# Fitting an antibody to the loops of an SGNH esterase

A site built mostly from loops asks a binder to cover exposed hydrophobic side chains while satisfying the backbone groups and acidic residues between them. That is the problem on this SGNH hydrolase-type esterase domain-containing protein, and the binder is an antibody Fv. All structures and binding effects here are computed, not measured.

Target: MAPYGTNGDVVQNWTNTNSASWKKFDQQVAKYGKPTAVWVQICIFSFNGATFDEVKKLIANAREHAAPGATIYVTGQPLYESGWTCDLAGSGGPELTDRLARQAAADATLNVIYPGSFGRLGRGTTADSCHPNAAGQQLLGNQAVGFFGE

Starting Fv: VH: QVQLVQSGAEVRKPGASVTVSCKTSGYTFTSGYVVWVRQAPGQGLEWMGVIVIKYDYTYFAQKFKGRVTLTRDTSTSTVFMELSSLRSDDTAIYYCARSPGHDDPDVPGHIPRFWGQGTLVTVSS VL: DIVMTQSPLSLPVTPGEAASISCRSSQSVPQSEDNTPLDWYLQKPGQSPQLLIYLVSNRLTGVPHRFSGSGSGTEFTLKISRVEAEDVGVYYCMQSFRGFTFGQGTKVEIK

The two are predicted to dock like this:
């Protein structure tokens, strides 16, 4: 399945239904149909963090753009080992997005699933402090298989 | 160690554009972001925008959206701020600032720690 | 946009006195206490701003221990326990959770 987002997308790209990110999503829907399962990964830059209200808007927008009754999974961005951090998300960013994902799943009105956290990434599993290298990609891929049953 | 060196003072007439450069050294250029801040004479600090170097992602203060362009040149480790449709109240010292990434043990790699020397831009008839 | 409001805007002090600068945000600056993106800068006359305190309460290496930061939510404070002549300048709080918004600045000067 083709990806619906792009690398570098953050929460605010998805809270506006007229955004370029949603226009790209709609192009995929026109080609493949509405998804019956959606994985929302909450991502931020340190200077453009997320609030729970924004996460709720993101989930509502995802549900409107997915097939009726679609399963929505929500996770934060990858966590990092002690003493390591993503320069772009900031020292507290990964934990904030993980906390927001757990908060969303705890809210019964949102009807989403928190399958678990990704990570931890560190020196041996990152290429540029933030993004996984080959070993990190394998780590995160194995976690995704466990989370989603594939 | 980390240095941000800005281009020299500029004088412009209203309606023109100006570009200020910020050359960075002492760290991995593409691993972080550069923030632009200005200070009008006798006034406080005012954020203009930020560029995430690796993704060429920009985010602007609402006041400057539509008039500010941020670009970068990875071959020279330089960031550029262009302000268009200049007015007399754009007279200010313009600063670039940056966090060091993982090259500085003193602060988390996302905190703006290092500042350029400032560039005076004067807009007058 | 998050607005940062500093008080006072002018703070004349006698050398050796304590000084206290407050900073209020228009919205809560979230994350945990240890990762709240609220920083303090000092701009000495004729100089670029310099970082003093990051993430509410962490002093940058080389910053004297007479400087301390505290706060959470919408309320943040910078304290100088015994002001010295070298401490004169304009102090700014800055939030970096949403953009990079500075307070108006507090001019500290010796009276």
């Amino acid at each position: 399945m083709a990806p619906y987002g792009t690398n570098g997308d953050v929460v605010q790209n998805w809270t506006n239904t007229n955004s370029a990110s949603w226009k790209k999503f709609d192009q995929q829907v026109a080609k493949y149909g509405k998804p019956t399962a959606v994985w929302v990964q909450i991502c931020i830059f340190s200077f453009n963090g997320a609030t729970f209200d924004e996460v709720k808007k993101l989930i509502a927008n995802a549900r409107e753009h997915a097939a009726p009754g679609a399963t929505i999974y929500v996770t934060g961005q990858p966590l990092y080992e002690s003493g390591w951090t993503c320069d772009l998300a900031g020292s507290g960013g990964p934990e904030l997005t993980d906390r927001l994902a757990r908060q969303a799943a705890a809210d019964a009105t949102l009807n989403v699933i928190y399958p678990g956290s990704f990570g931890r990434l560190g020196r041996g599993t990152t290429a540029d402090s933030c993004h996984p290298n080959a070993a990190g990609q394998q780590l995160l891929g194995n976690q995704a298989v466990g989370f989603f049953g594939e | 160690q980390v240095q941000l060196v800005q281009s020299g003072a500029e004088v412009r007439k209203p309606g023109a554009s100006v570009t200020v450069s910020c050359k960075t050294s002492g760290y991995t250029f593409t691993s972080g972001y550069v923030v632009w801040v200005r200070q009008a004479p006798g006034q406080g600090l005012e954020w203009m925008g930020v560029i995430v170097i690796k993704y060429d992602y920009t985010y602007f203060a609402q006041k400057f959206k539509g008039r500010v362009t941020l670009t970068r040149d990875t071959s020279t480790s330089t960031v550029f701020m262009e302000l268009s449709s200049l007015r007399s109240d754009d007279t200010a010292i313009y600063y670039c600032a940056r966090s060091p990434g993982h090259d500085d043990p003193d602060v988390p790699g996302h905190i703006p720690r290092f500042w350029g020397q400032g560039t005076l831009v004067t807009v007058s008839s | 946009d998050i607005v940062m409001t500093q008080s006072p805007l002018s703070l004349p002090v006698t050398p050796g006195e304590a000084a206290s600068i407050s900073c209020r945000s228009s919205q809560s600056v979230p994350q945990s206490e240890d990762n709240t993106p609220l920083d303090w800068y000092l701009q000495k006359p004729g100089q670029s701003p310099q970082l003093l305190i990051y993430l509410v309460s962490n002093r940058l290496t080389g910053v004297p221990h007479r400087f301390s930061g505290s706060g959470s939510g919408t309320e943040f404070t910078l304290k100088i326990s015994r002001v010295e002549a070298e401490d004169v300048g304009v102090y700014y709080c800055m939030q970096s959770f949403r953009g990079f918004t500075f307070g108006q600045g507090t001019k500290v000067e010796i009276k």

Numbering is sequential along each chain. Antibody residues carry a heavy-chain or light-chain label, and unlabelled residues are the target's.

At the start, target F47 is surrounded by heavy-chain Y33, V50, V52, Y57 and Y59 and light-chain F100. CDR-L3 pairs with the backbone from F47 to G49, CDR-H3 lies along the loop from W84 to S91, and CDR-L1 reaches the helix carrying L96. Each mutant is made from the working design, the best so far.

## Light-chain N35A

N35A is likely neutral for binding, relative to the starting design. The CDR-L1 asparagine hydrogen-bonds to S91 and rests against S91 and G92. Alanine keeps only the S91 packing, so the hydrogen bond seems to contribute little.

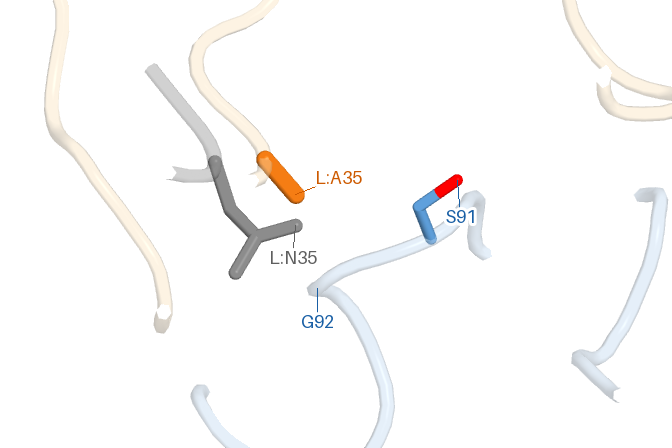
Light-chain N35A beside S91 and G92, with the old side chain gray, the new one orange and target residues blue. Here and below, any dashes link polar atoms that lie close in one sampled model; the text goes by what most predictions agree on, which may be fewer bonds.

## Heavy-chain Y57F/H102N

Built from the working design, Y57F/H102N is predicted to be neither stronger nor weaker. Phenylalanine covers F45 and F47 as the CDR-H2 tyrosine does. In CDR-H3, asparagine keeps contact with S129 but gives up histidine's packing on W84, T85 and D87 and its hydrogen bonds to the last two. A new bond from heavy-chain K54 to H131 may partly compensate.

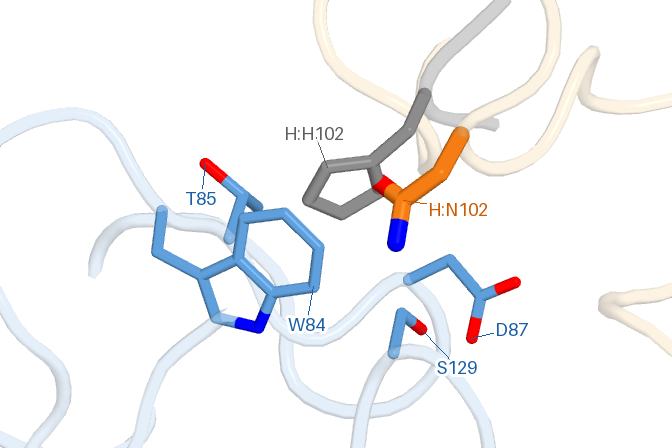
Heavy-chain H102N with target W84, T85, D87 and S129.

## Heavy-chain Y33F

In silico, the affinity of Y33F is on par with the working design. Either CDR-H1 ring lies against F47, which suggests that the hydroxyl is dispensable in this pose.

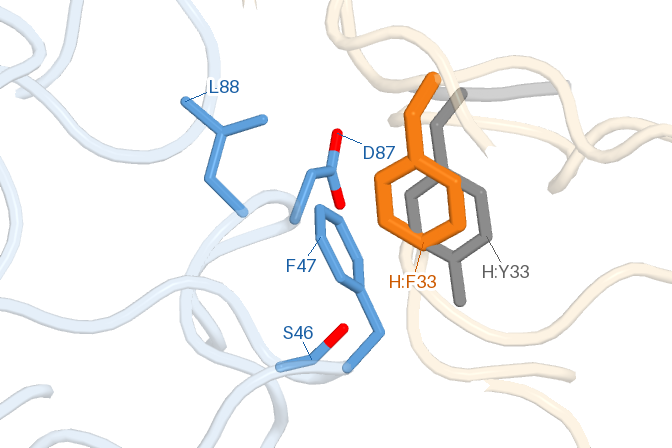
Heavy-chain Y33F with target S46, F47, D87 and L88.

## Heavy-chain H110R/light-chain R98F

H110R/R98F is predicted to bind far more weakly than the working design. The CDR-H3 histidine ordinarily contacts S46, G90 and S91, while the CDR-L3 arginine hydrogen-bonds to N48 and the G49 backbone and forms a salt bridge with E54. The mutant cannot be placed reliably on the target, so its contacts are unknown, and neither mutation can be blamed alone.

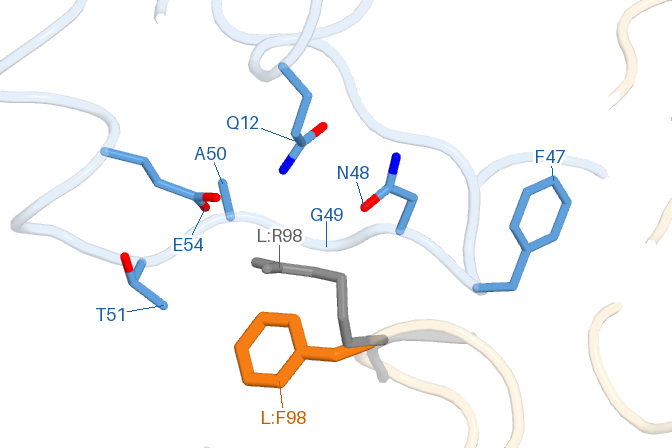
Light-chain R98F laid onto the earlier pose, near target N48, G49 and E54.

## Light-chain R98N

For R98N, predicted binding is steady. Asparagine only grazes F47 and N48, losing the E54 salt bridge and arginine's hydrogen bonds. Those interactions may barely repay the cost of stripping water from the charged groups.

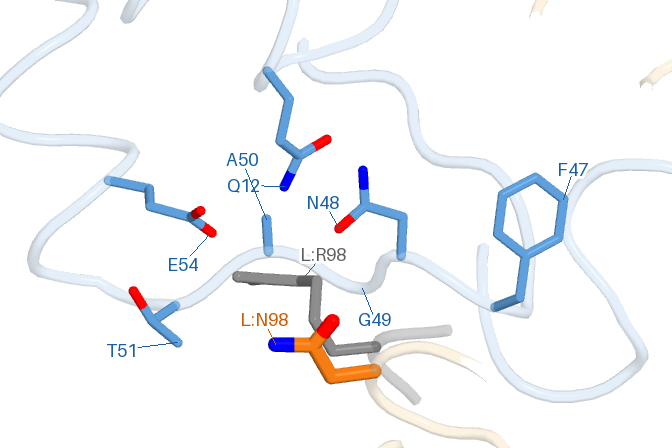
Light-chain R98N with target F47, N48, G49 and E54.

## Heavy-chain H102Y/H110R

H102Y/H110R is likely neutral relative to the working design. Tyrosine leaves W84 and T85 to lie against D87, D128 and S129, and arginine exchanges the contacts around S91 for a glancing approach to D87. Since this arginine is tolerated here, the earlier large loss may owe more to light-chain R98F, or to that particular pairing.

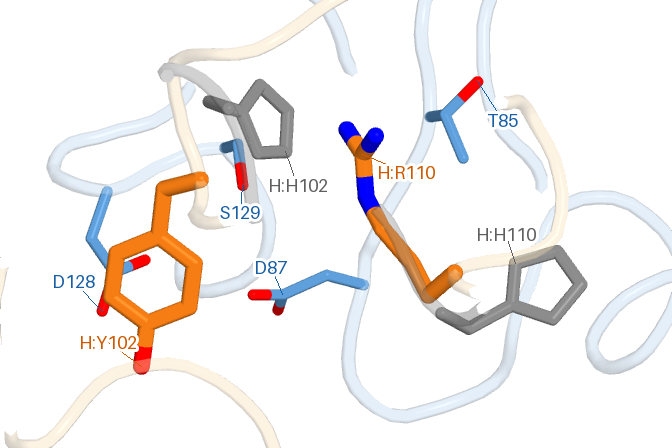
Heavy-chain H102Y/H110R near target T85, D87, D128 and S129, with the old binder laid onto the new pose.

## Heavy-chain S31A/G109L

The S31A/G109L mutant is modelled as neither a stronger nor a weaker binder. Alanine, like serine, hardly reaches D87. Leucine adds packing on T85 and D87 that glycine cannot provide, without evident net benefit. The starting Fv remains the working design.

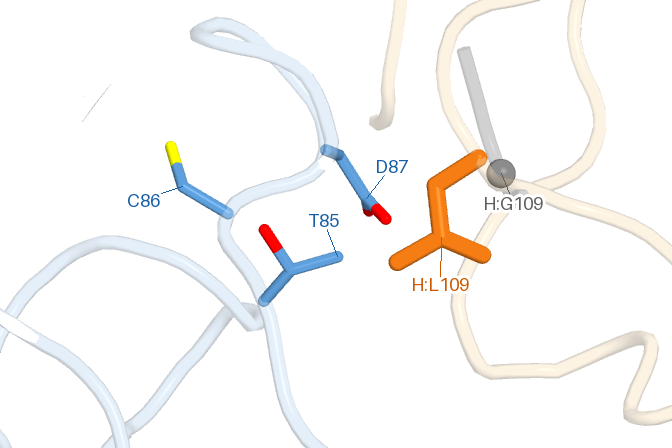
Heavy-chain G109L with target T85, C86 and D87.

## Light-chain P30L/S32K

The computed affinity of P30L/S32K improves over the working design. Neither original CDR-L1 residue has a lasting target contact. Lysine now lies against G92 and E95 and forms a salt bridge with E95, while leucine just brushes R99. Between them, light-chain Q31 gains a hydrogen bond to the S46 backbone.

Charge pairing is an attractive explanation, but replacing proline also frees the backbone and could let the loop settle differently. Both mutations are carried forward.

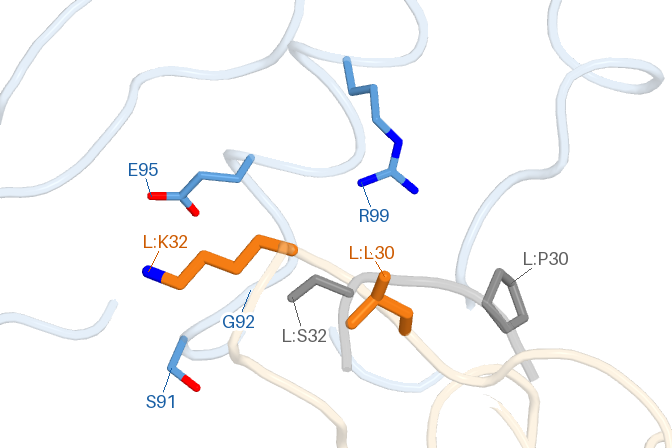
Light-chain P30L/S32K with target S91, G92, E95 and R99.

## Light-chain R98Y

R98Y is expected to bind more weakly than the new working design. Tyrosine rests on N48 and G49 without arginine's hydrogen bonds or salt bridge, and heavy-chain H102 loses W84. Asparagine gives up the same polar interactions without penalty, albeit in the earlier background, so the likelier trouble is a rigid aromatic ring beside the backbone pairing. That would also fit the mutant containing light-chain R98F.

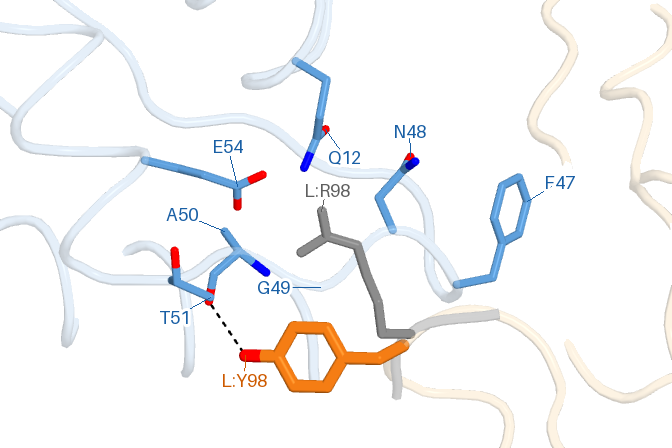
Light-chain R98Y with target N48, G49 and E54.

## Heavy-chain Y55S/light-chain N35Y

For Y55S/N35Y, predicted binding is lower. The CDR-H2 tyrosine spans N7, G8, F45 and L88 and hydrogen-bonds to H131, whereas serine scarcely reaches F45. The new light-chain tyrosine covers S91 and G92 but loses the S91 hydrogen bond. Removing the broad heavy-chain contact is a plausible cause, though the two mutations are not separated.

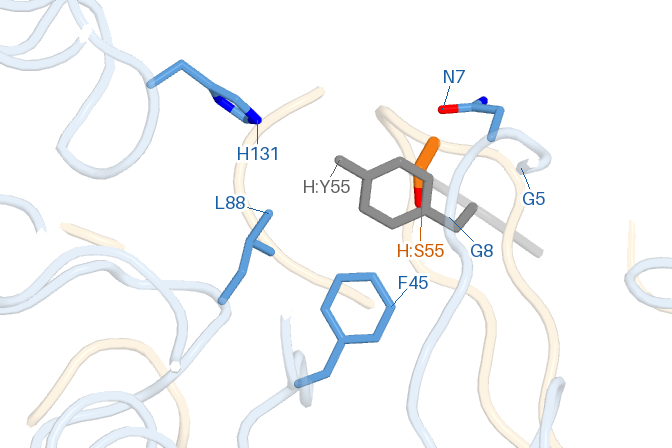
Heavy-chain Y55S with target N7, G8, F45, L88 and H131.

## Light-chain N35L

N35L is likely neutral for binding. Leucine sits against S91 and G92, and the hydrogen bond to S91 disappears, as does that from light-chain Q31 to S46. With alanine also tolerated, this position seems not to need its amide. That points toward heavy-chain Y55S in the preceding pair, although tyrosine could still be too bulky here.

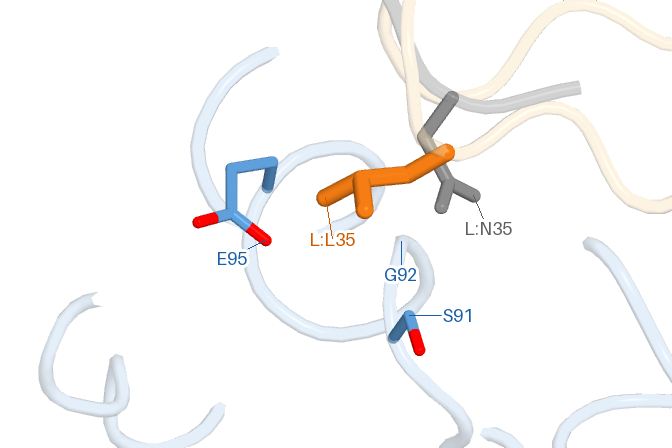
Light-chain N35L with target S91, G92 and E95.

## Heavy-chain D56N/light-chain K32S

Built from the working design, D56N/K32S is predicted to be neither stronger nor weaker. The heavy-chain position makes no sustained contact either way, and restoring the light-chain serine removes the E95 salt bridge. The earlier gain may therefore owe something to light-chain P30L, or new contacts from heavy-chain Y33 to S46 and heavy-chain Y59 to N48 may mask a loss. The working design keeps its lysine.

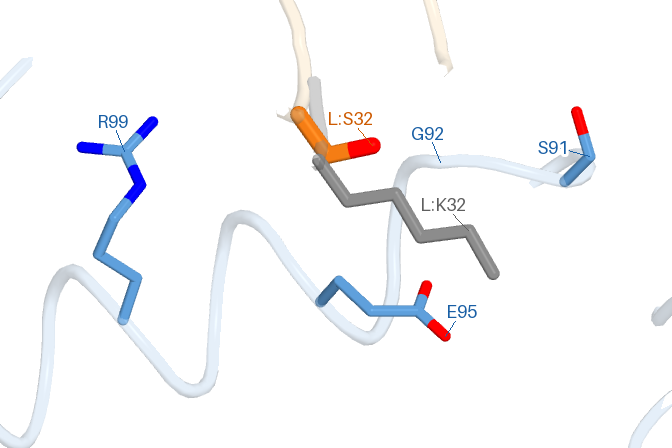
Light-chain K32S with target G92 and E95.

## Light-chain Q31L

In silico, the affinity of Q31L improves over the working design. Leucine gives up glutamine's hydrogen bond to the S46 backbone, keeps the G92 contact and the main-chain bond to R99, and adds packing against L96. Two leucines can bury surface without desolvating an amide, which probably suits this helix face.

The heavy chain adjusts too: its Y33 and V52 engage D87, while its Y55 leaves N7 and G8. Light-chain Q31L joins the working design.

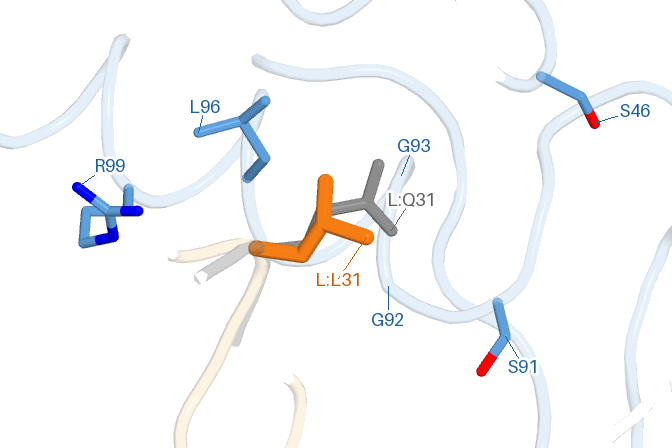
Light-chain Q31L with target S46, G92, L96 and R99.

## Heavy-chain V34I/D56N

V34I/D56N is predicted to bind more weakly than the working design. Neither position holds a target contact before or after, so the effect is presumably indirect. Heavy-chain Y33 and V52 leave D87 for L88 and F45 respectively, but that exchange does not clearly explain the decline.

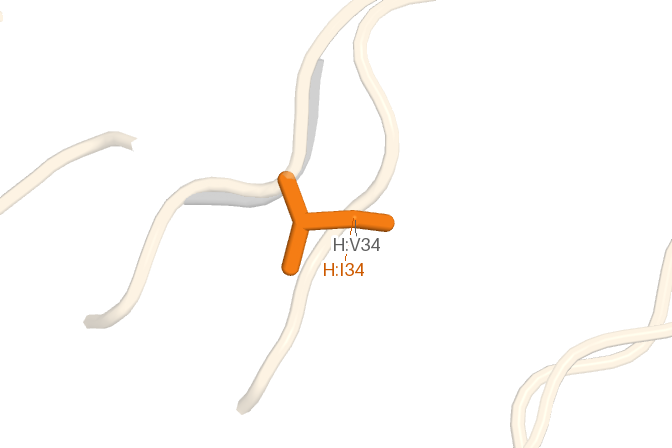
Heavy-chain V34I with the old binder laid onto the new pose and no target residue close enough to draw.

## Heavy-chain G109I/P112V

For G109I/P112V, computed binding is lower. Isoleucine reaches T85, C86 and D87, where glycine has no stable contact, and valine stays off the target like the proline it replaces. Again heavy-chain Y33 and V52 lose D87. The proline may help shape CDR-H3, but this pair cannot establish that.

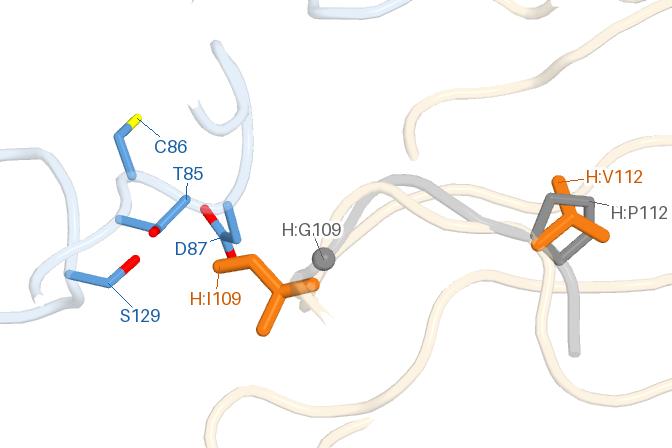
Heavy-chain G109I/P112V near target T85, C86, D87 and S129, with the old binder laid onto the new pose.

## Heavy-chain V34I/G109I

V34I/G109I is likely beneficial relative to the working design. Heavy-chain I34 remains out of contact, while heavy-chain I109 adds packing on T85. Heavy-chain H102 gains a hydrogen bond to the T85 backbone, and heavy-chain H110 trades F47 for packing on T85 and a hydrogen bond to D87. This time heavy-chain Y33 and V52 keep D87.

Each mutation also appears in a pair predicted to be weaker, so either those partners are harmful or the two isoleucines cooperate, perhaps by seating CDR-H3 against the target loop. Both are kept.

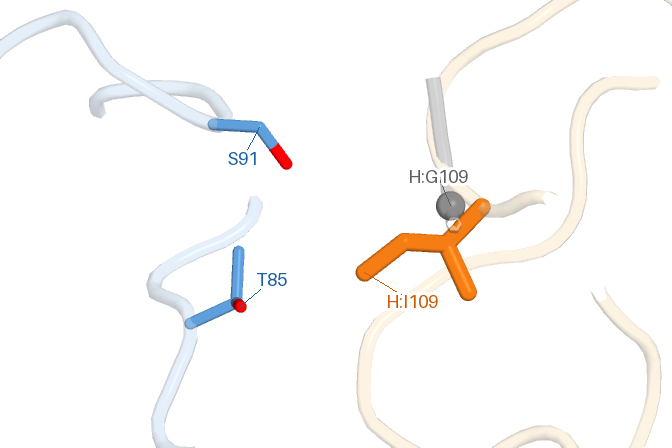
Heavy-chain G109I with target T85 and S91.

## What this target wants from a binder

The best design combines heavy-chain V34I/G109I with light-chain P30L/Q31L/S32K. It is predicted to bind far better than the start, with moderate confidence in the modelled interface.

Final Fv: VH: QVQLVQSGAEVRKPGASVTVSCKTSGYTFTSGYIVWVRQAPGQGLEWMGVIVIKYDYTYFAQKFKGRVTLTRDTSTSTVFMELSSLRSDDTAIYYCARSPGHDDPDVPIHIPRFWGQGTLVTVSS VL: DIVMTQSPLSLPVTPGEAASISCRSSQSVLLKEDNTPLDWYLQKPGQSPQLLIYLVSNRLTGVPHRFSGSGSGTEFTLKISRVEAEDVGVYYCMQSFRGFTFGQGTKVEIK

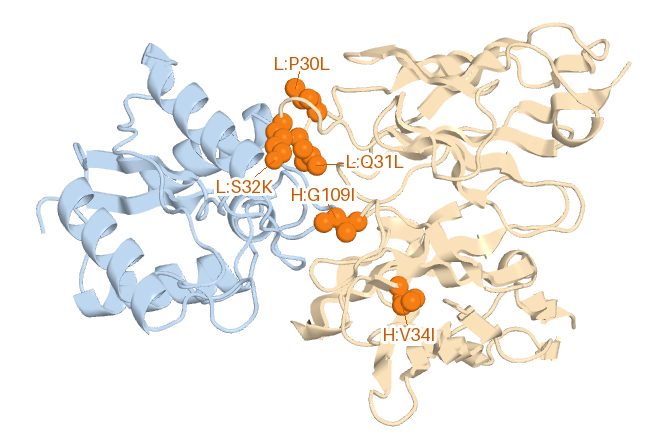
The whole final complex, with the target pale blue, the binder pale orange and side chains that differ from the start as orange spheres.

The predictions favor a largely aromatic enclosure for F47, made by heavy-chain Y33, V50 and Y59 and light-chain F100, beside backbone pairing from light-chain F97 and G99. Tyrosine or phenylalanine serves at heavy-chain 33 and 57 in the starting background, and a large aromatic appears preferable at heavy-chain 55, near L88 and H131.

The clearest single preference is leucine at light-chain 31, against L96. The flanking leucine and lysine are favored as a pair, although the E95 salt bridge appears dispensable. The isoleucines at heavy-chain 34 and 109 are likewise favored together, with heavy-chain H102 and H110 supplying hydrogen bonds along the loop from T85 to S91.

Light-chain 35 tolerates alanine or leucine, and light-chain 98 accepts arginine or asparagine, but the predictions argue against an aromatic at the latter. On the less certain evidence of paired mutations, they also discourage shrinking heavy-chain Y55, replacing heavy-chain P112, and combining heavy-chain V34I/D56N.